Student: The target is the outer membrane protein TolC from Leptospira ryugenii: MKIDEALQIMQSSLDSLKESEVIKVSIKVTPELVLLGKGSPFDSLGFVTLMTEMEDRMSRLTGQDIFFNIMEVSNFNIDNPFLSAQAFGEYMISLV

The starting binder is an antibody Fv: VH: EVQLQESGPSLVKPSQTLSLTCSVTGDSVTSRGRSWIRKFPGNKLEYMGYISSSGSTYYHPSLKSRISITRDTSKNQYYLQLNSVTTEDTATYYCAREGLKYWGQGTSVTVSS VL: DIVLTQSPATLSVTPGDSVSLSCRASQSVKGLLHWYQQKSHESPRLLIKYISTRISGIPSRFSGSGSGTDFTLSINSVETEDFGMYFCQQAFYLPFTFGGGTKLEIK

Here is the predicted structure of the unmutated complex.
Amino acid sequence: MKIDEALQIMQSSLDSLKESEVIKVSIKVTPELVLLGKGSPFDSLGFVTLMTEMEDRMSRLTGQDIFFNIMEVSNFNIDNPFLSAQAFGEYMISLV
Amino acid sequence: EVQLQESGPSLVKPSQTLSLTCSVTGDSVTSRGRSWIRKFPGNKLEYMGYISSSGSTYYHPSLKSRISITRDTSKNQYYLQLNSVTTEDTATYYCAREGLKYWGQGTSVTVSS
Amino acid sequence: DIVLTQSPATLSVTPGDSVSLSCRASQSVKGLLHWYQQKSHESPRLLIKYISTRISGIPSRFSGSGSGTDFTLSINSVETEDFGMYFCQQAFYLPFTFGGGTKLEIK
């Protein structure tokens, strides 16, 4: 899986969140999009719903039971939590 | 199917080192982070630590001076070493995969003279 | 460490009853709150991830809910195979922590 494919899985997941009104505005996935931390457009419900949608898509794609651990994301700092779409996409690639 | 199996001694004397093995089948031990959890008498669960897919480790602060988690890729195993045990380390020990969905069956360890 | 307080410590029920198990966190865990079942002589089994998402293969009588620091596991019409221990777990702050558990037992 390449980074563009990981970002597309994120985009499809966000489009589903918009369709179901979990988020109120359409959000375009860029590498710089903040999923968690300062500048994130997501509240806790939005964030965990996005995680669930991505886990489901990854599980169907890989045939594996995917369950994310954000502590495995490169450069994640628990004292100042921050997740970009790029960093999380690289983590998703590592699960394939 | 991913499976994890704990093995090791069921009885360890105080001041000795507890050494446990988790044997992994169905995936590579390096494909995901691997955890150790224990359940004390009285049903209290404690997350002891993990070794990440890249080999980095995290240890519970209360155990940091006496715990070691390592792995052997050629045997597809990872290990718990807990030094200087006391009766307070009596528990059922579990190995688990990242996100704690896949658990071993557990191994009971008693620390007693 | 994040303290998860589960209540009640024990629930005694008859099969067919509906129950709610409580888990309260000492601070927000950003929705990374999971529920496990542990039956006698078995390892823990993940039931629900992220507050409310049921794991594949878990019966629909199990549901999770909550917001802020208060979370609930609900079992609609308890079956005999449901008796055992139930634990909540947070996965946002290290060390990961578990609640003290609720024992679901036959009345």
């Amino acid at each position: 899986m390449k980074i563009d494919e990981a970002l597309q899985i994120m985009q499809s997941s966000l489009d589903s969140l918009k369709e179901s009104e979990v988020i109120k505005v359409s959000i375009k996935v860029t590498p710089e999009l903040v999923l968690l931390g300062k500048g994130s457009p997501f509240d806790s419900l939005g964030f965990v719903t996005l995680m669930t949608e991505m886990e489901d898509r990854m599980s169907r794609l890989t045939g594996q039971d995917i369950f994310f651990n954000i502590m495995e994301v490169s450069n994640f700092n628990i004292d100042n939590p921050f997740l970009s779409a790029q960093a999380f996409g690289e983590y998703m690639i590592s699960l394939v | 199917e991913v499976q994890l199996q704990e093995s090791g001694p069921s009885l360890v004397k105080p001041s000795q080192t507890l050494s446990l093995t988790c044997s992994v089948t169905g995936d590579s031990v390096t494909s995901r982070g691997r955890s150790w959890i224990r359940k004390f008498p009285g049903n209290k669960l404690e997350y002891m630590g993990y070794i990440s897919s890249s080999g980095s480790t995290y240890y519970h602060p209360s155990l940091k001076s006496r715990i070691s988690i390592t792995r052997d890729t050629s045997k597809n195993q990872y290990y718990l070493q807990l030094n200087s045990v006391t009766t307070e380390d009596t528990a059922t020990y579990y190995c688990a995969r990242e996100g704690l969905k896949y658990w071993g069956q557990g191994t009971s360890v008693t620390v007693s003279s | 460490d994040i303290v998860l307080t589960q209540s009640p410590a024990t629930l005694s029920v008859t099969p067919g009853d509906s129950v709610s198990l409580s888990c309260r966190a000492s601070q927000s865990v950003k929705g990374l709150l999971h529920w496990y079942q542990q039956k006698s002589h078995e390892s823990p089994r993940l039931l629900i991830k992220y507050i409310s998402t049921r794991i594949s293969g878990i019966p629909s009588r199990f549901s999770g809910s909550g917001s802020g620091t208060d979370f609930t596991l609900s079992i609609n019409s308890v079956e005999t195979e449901d008796f055992g221990m139930y634990f909540c777990q947070q996965a946002f702050y290290l060390p990961f922590t578990f609640g003290g558990g609720t024992k679901l037992e036959i009345k």

Where do they meet?

Tutor: At a site combining helical residues, including F47, V48, E55 and I70, with loop residues such as D65, F67 and P81. Target residues have no prefix, while H: and L: mark the binder's heavy and light chains, each numbered sequentially. All structures and binding effects here are computed, not measured.

Student: L:G31, in CDR-L1, grazes V48. Does L:G31R improve binding, or is it a liability?

Tutor: It's a large predicted liability, with no reliable pose. Arginine may be too bulky for glycine's place beside the helix.

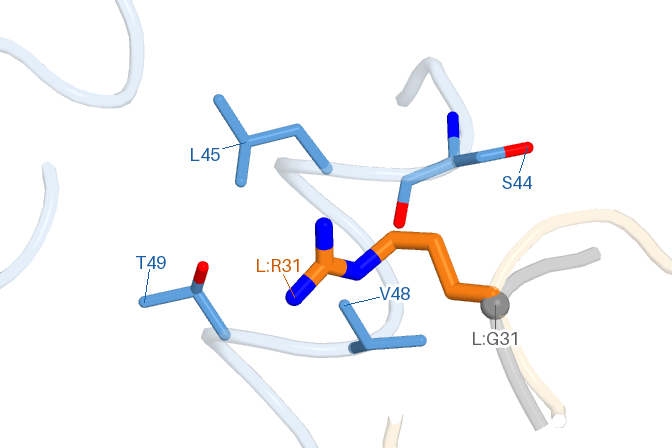
L:G31R is overlaid on the parent's pose near S44 and V48, with the old side chain gray, the new orange and target residues blue. Throughout, dashed lines are the polar contacts of just the one model drawn; the text goes by what most predictions agree on, which may be fewer bonds.

Student: L:Y50, in CDR-L2, contacts V48, M51 and F67 and hydrogen-bonds to E55. L:L94, in CDR-L3, rests on M71. Can you tell me whether L:Y50I/L:L94V improves affinity?

Tutor: No, predicted affinity drops sharply, and the pose is uncertain. Isoleucine lacks tyrosine's ring and hydroxyl, though either edit could be responsible.

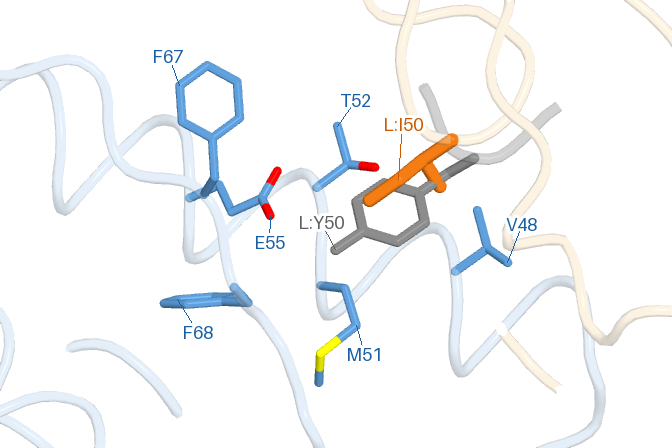
L:Y50I is shown with V48, M51, E55 and F67.

Student: Does L:Y50S alone, replacing that same tyrosine, leave binding intact?

Tutor: No, it severely impairs modelled binding, again without a trustworthy pose. Serine keeps a hydroxyl but is probably too short to reach E55 or cover the hydrophobic residues.

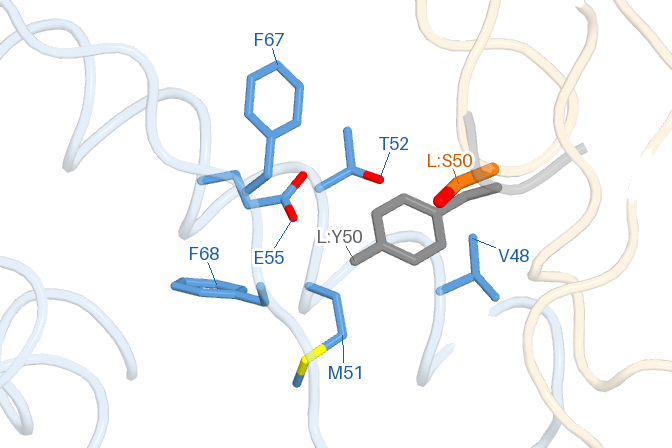
L:Y50S is shown with V48, M51, E55 and F67.

Student: L:L32, in CDR-L1, lies against F47 and I70, and L:F96, in CDR-L3, against M71. Does L:L32F/L:F96K help or hurt?

Tutor: It improves predicted binding and becomes the parent. L:F32 keeps both contacts and adds V48, while L:K96 only brushes N69. The ring plausibly fills the hydrophobic patch better, but neither edit is isolated.

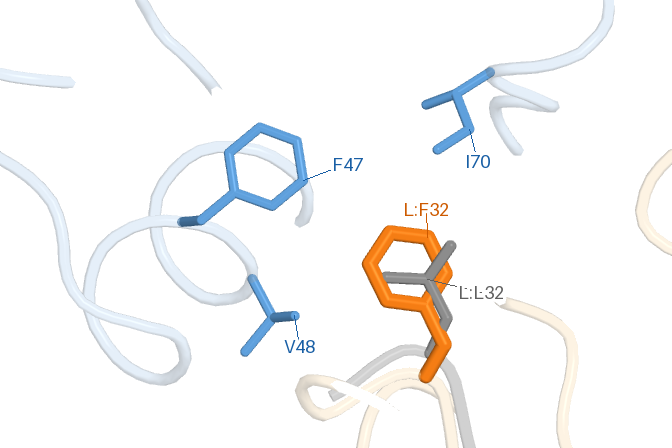
L:L32F is shown with F47, V48 and I70.

Student: H:S54, in CDR-H2, has no steady contact, and L:Y93, in CDR-L3, skims I78. Does affinity rise with H:S54N/L:Y93R?

Tutor: No, computed affinity falls steeply. H:N54 remains unengaged, while L:R93 hydrogen-bonds to the I78 backbone and meets P81. L:F32 loses V48, so the new contacts may come at the expense of packing elsewhere.

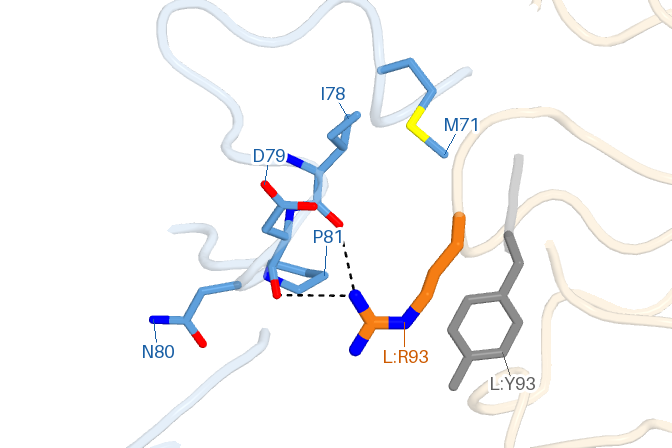
L:Y93R is shown with I78 and P81.

Student: The backbone of H:G33, in CDR-H1, hydrogen-bonds to E72. L:F92, in CDR-L3, nestles among L36, I70 and P81. Does binding survive H:G33N/L:F92D?

Tutor: No, it's predicted to suffer badly, and no dependable pose emerges. A carboxylate should suit that hydrophobic cluster poorly, though losing the glycine may also matter.

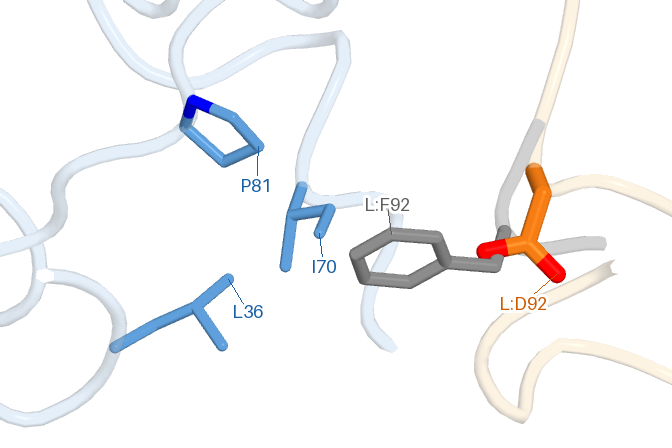
L:F92D is shown with L36, I70 and P81.

Student: H:S54 is still unengaged, and L:F32 covers F47, V48 and I70. Is H:S54A/L:F32V an improvement or a liability?

Tutor: A large liability in the prediction. H:A54 just reaches E72, L:V32 keeps only a faint touch on V48, and H:Y102 loses its hydrogen bond to D65. Valine seems too small for the patch, although both edits could contribute.

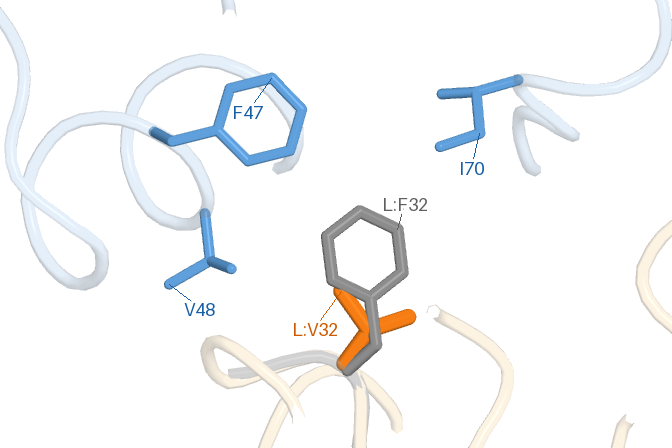
L:F32V is shown with F47, V48 and I70.

Student: H:E98, in CDR-H3, contacts N69 and hydrogen-bonds to the target's Y91, but sits near the like-charged E72. L:Y93 skims I78. Can you say whether H:E98Y/L:Y93E improves affinity?

Tutor: No, expected affinity drops greatly, and the pose is unreliable. Any relief from repulsion may be outweighed by tyrosine's bulk, the lost hydrogen bond or the new charge beside I78.

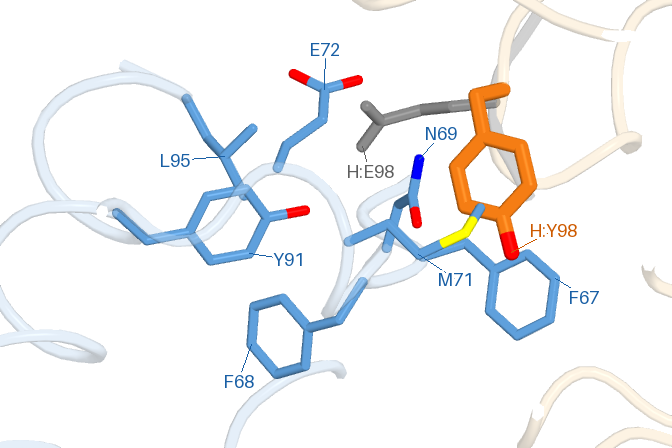
H:E98Y is shown with N69, E72 and Y91.

Student: L:K30, in CDR-L1, lightly touches S44 and V48. Does L:K30Y leave binding intact?

Tutor: No, it strongly impairs predicted binding. The tyrosine settles against L36 instead, and the contacts don't explain so large a loss.

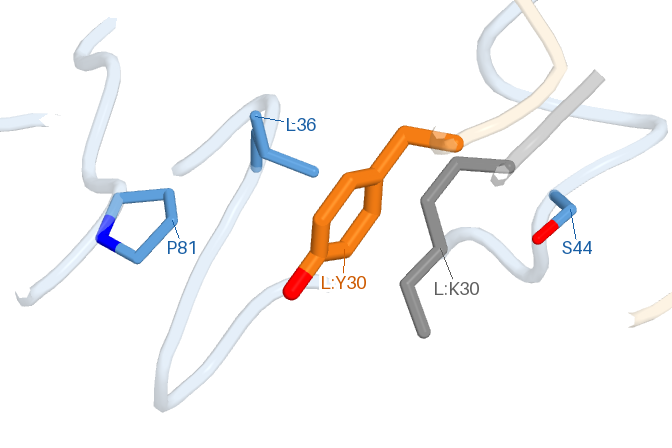
L:K30Y is shown with L36, S44 and P81.

Student: L:V29, in CDR-L1, has no lasting contact, and L:T53, in CDR-L2, leans on T52. Does L:V29A/L:T53S help binding or hinder it?

Tutor: It helps in the prediction, so both edits join the parent. L:A29 still makes no steady contact, and L:S53 only grazes T52. Smaller side chains might let the loops settle, but the contacts offer no explanation.

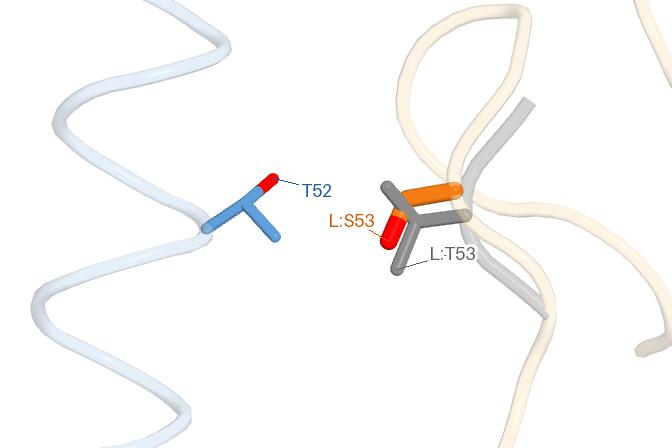
L:T53S is shown with T52.

Student: H:S52, in CDR-H2, brushes E72. The framework residue L:K49 forms a salt bridge with E55 and lies against F67. Is affinity higher with H:S52E/L:K49R?

Tutor: No, modelled affinity is far lower. L:R49 keeps both interactions, and H:E52 lightly touches M71 and E72. The pose shifts, costing H:S53 its hydrogen bonds to E72 and H:R32 its packing against L95. Repulsion between H:E52 and E72 is a plausible cause, though arginine isn't cleared.

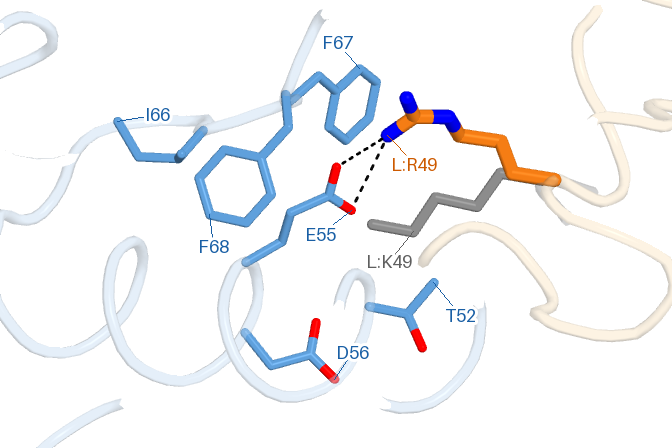
L:K49R is shown with E55 and F67.

Student: H:G99, in CDR-H3, grazes F67, while L:Y50 contacts V48, M51 and F67 and hydrogen-bonds to E55. Is binding preserved with H:G99K/L:Y50T?

Tutor: No, the prediction is much worse, with no credible pose. That fits the other L:Y50 replacements, although lysine may also crowd F67.

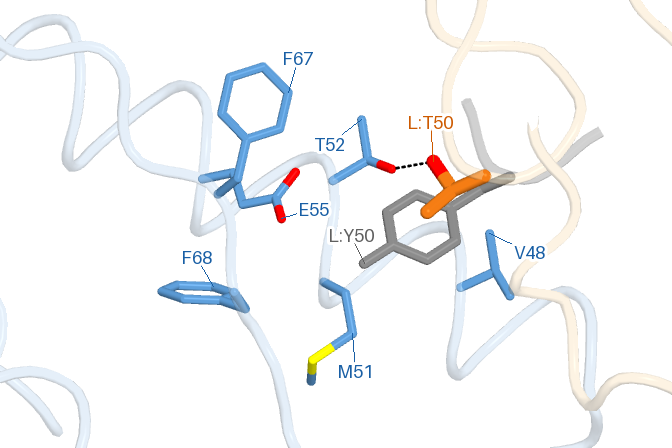
L:Y50T is shown with V48, M51, E55 and F67.

Student: And H:G99P alone, at that glycine beside F67: improvement or liability?

Tutor: It improves predicted binding and is carried forward. Proline fits against F67, F68 and N69, though H:R32 loses its hydrogen bond to Q64. The compact ring probably fills space along this target loop and may stiffen CDR-H3.

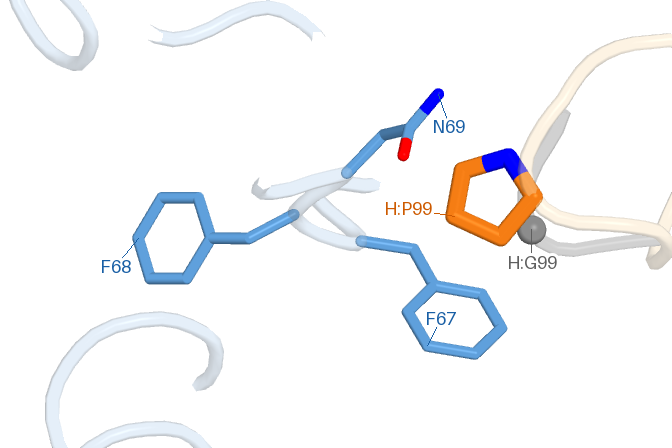
H:G99P is shown with F67, F68 and N69.

Student: L:G31 skims S44 and V48, and L:F32 covers F47, V48 and I70. Can you tell me whether L:G31H/L:F32W improves affinity?

Tutor: No, computed affinity drops. L:H31 hydrogen-bonds to S44 and contacts L45 and V48, while L:W32 trades F47 for M51. Meanwhile L:Y50 loses its hydrogen bond to E55, and L:F92 loses I70 and P81. The combined bulk may displace these neighbors.

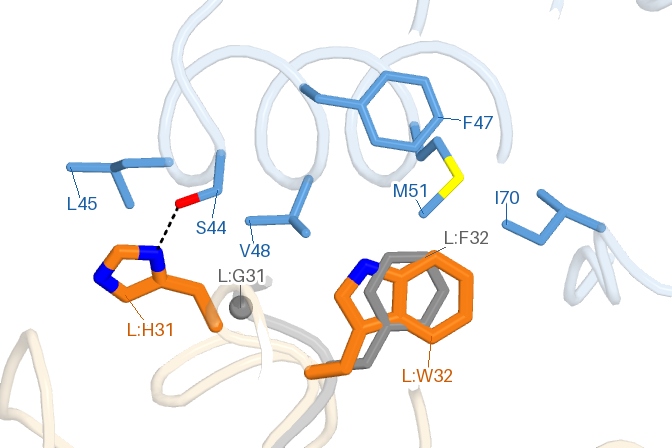
L:G31H/L:F32W is shown with S44, F47, V48, M51 and I70.

Student: Does L:F32Y alone, on that same three-residue patch, leave binding intact?

Tutor: Yes, predicted binding is essentially untouched, and the parent stays. L:Y32 holds F47 and V48 but loses I70, while L:Y50 gains packing against E55. A ring of similar size appears to serve about equally well.

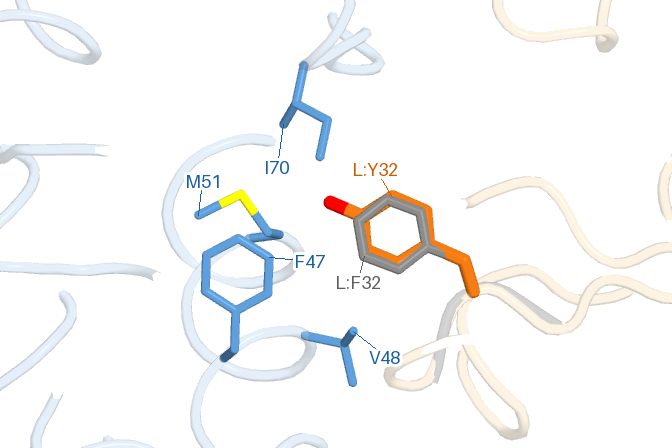
L:F32Y is shown with F47, V48 and I70.

Student: Which design is best overall?

Tutor: The one carrying H:G99P/L:V29A/L:L32F/L:T53S/L:F96K, which has a confidently modelled interface and is predicted to bind far better than the start: VH: EVQLQESGPSLVKPSQTLSLTCSVTGDSVTSRGRSWIRKFPGNKLEYMGYISSSGSTYYHPSLKSRISITRDTSKNQYYLQLNSVTTEDTATYYCAREPLKYWGQGTSVTVSS VL: DIVLTQSPATLSVTPGDSVSLSCRASQSAKGFLHWYQQKSHESPRLLIKYISSRISGIPSRFSGSGSGTDFTLSINSVETEDFGMYFCQQAFYLPKTFGGGTKLEIK

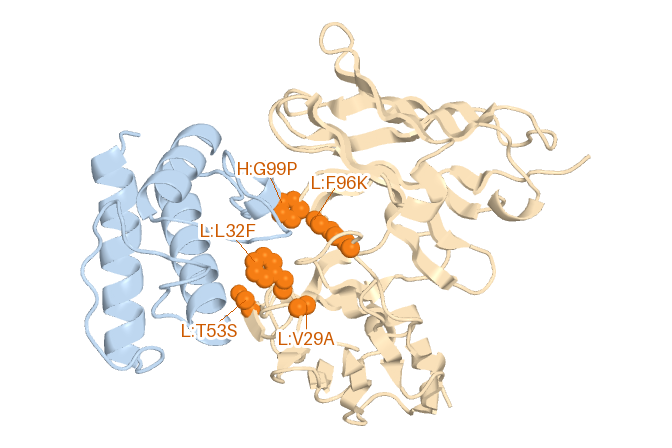
The final complex is shown with the target pale blue, the binder pale orange and the changed side chains as orange spheres.

Student: What does this target want from a binder?

Tutor: The predictions favor aromatic rings on its hydrophobic patches: phenylalanine or tyrosine at L:32 over F47 and V48, L:F92 among L36, I70 and P81, and L:Y50 spanning V48 and F67 while hydrogen-bonding to E55. They also favor a compact proline at H:99, against F67 through N69. The target's acids keep complementary partners, with L:K49 at E55, H:K101 and H:Y102 at D65, and H:S53 at E72.

They disfavor replacing L:Y50 with smaller residues, adding bulk at L:31 and putting tyrosine at L:30. On the weaker evidence of paired edits, they also argue against valine or tryptophan at L:32 and acids at L:92 or H:52. New contacts alone don't ensure better predicted binding, especially when established ones are lost.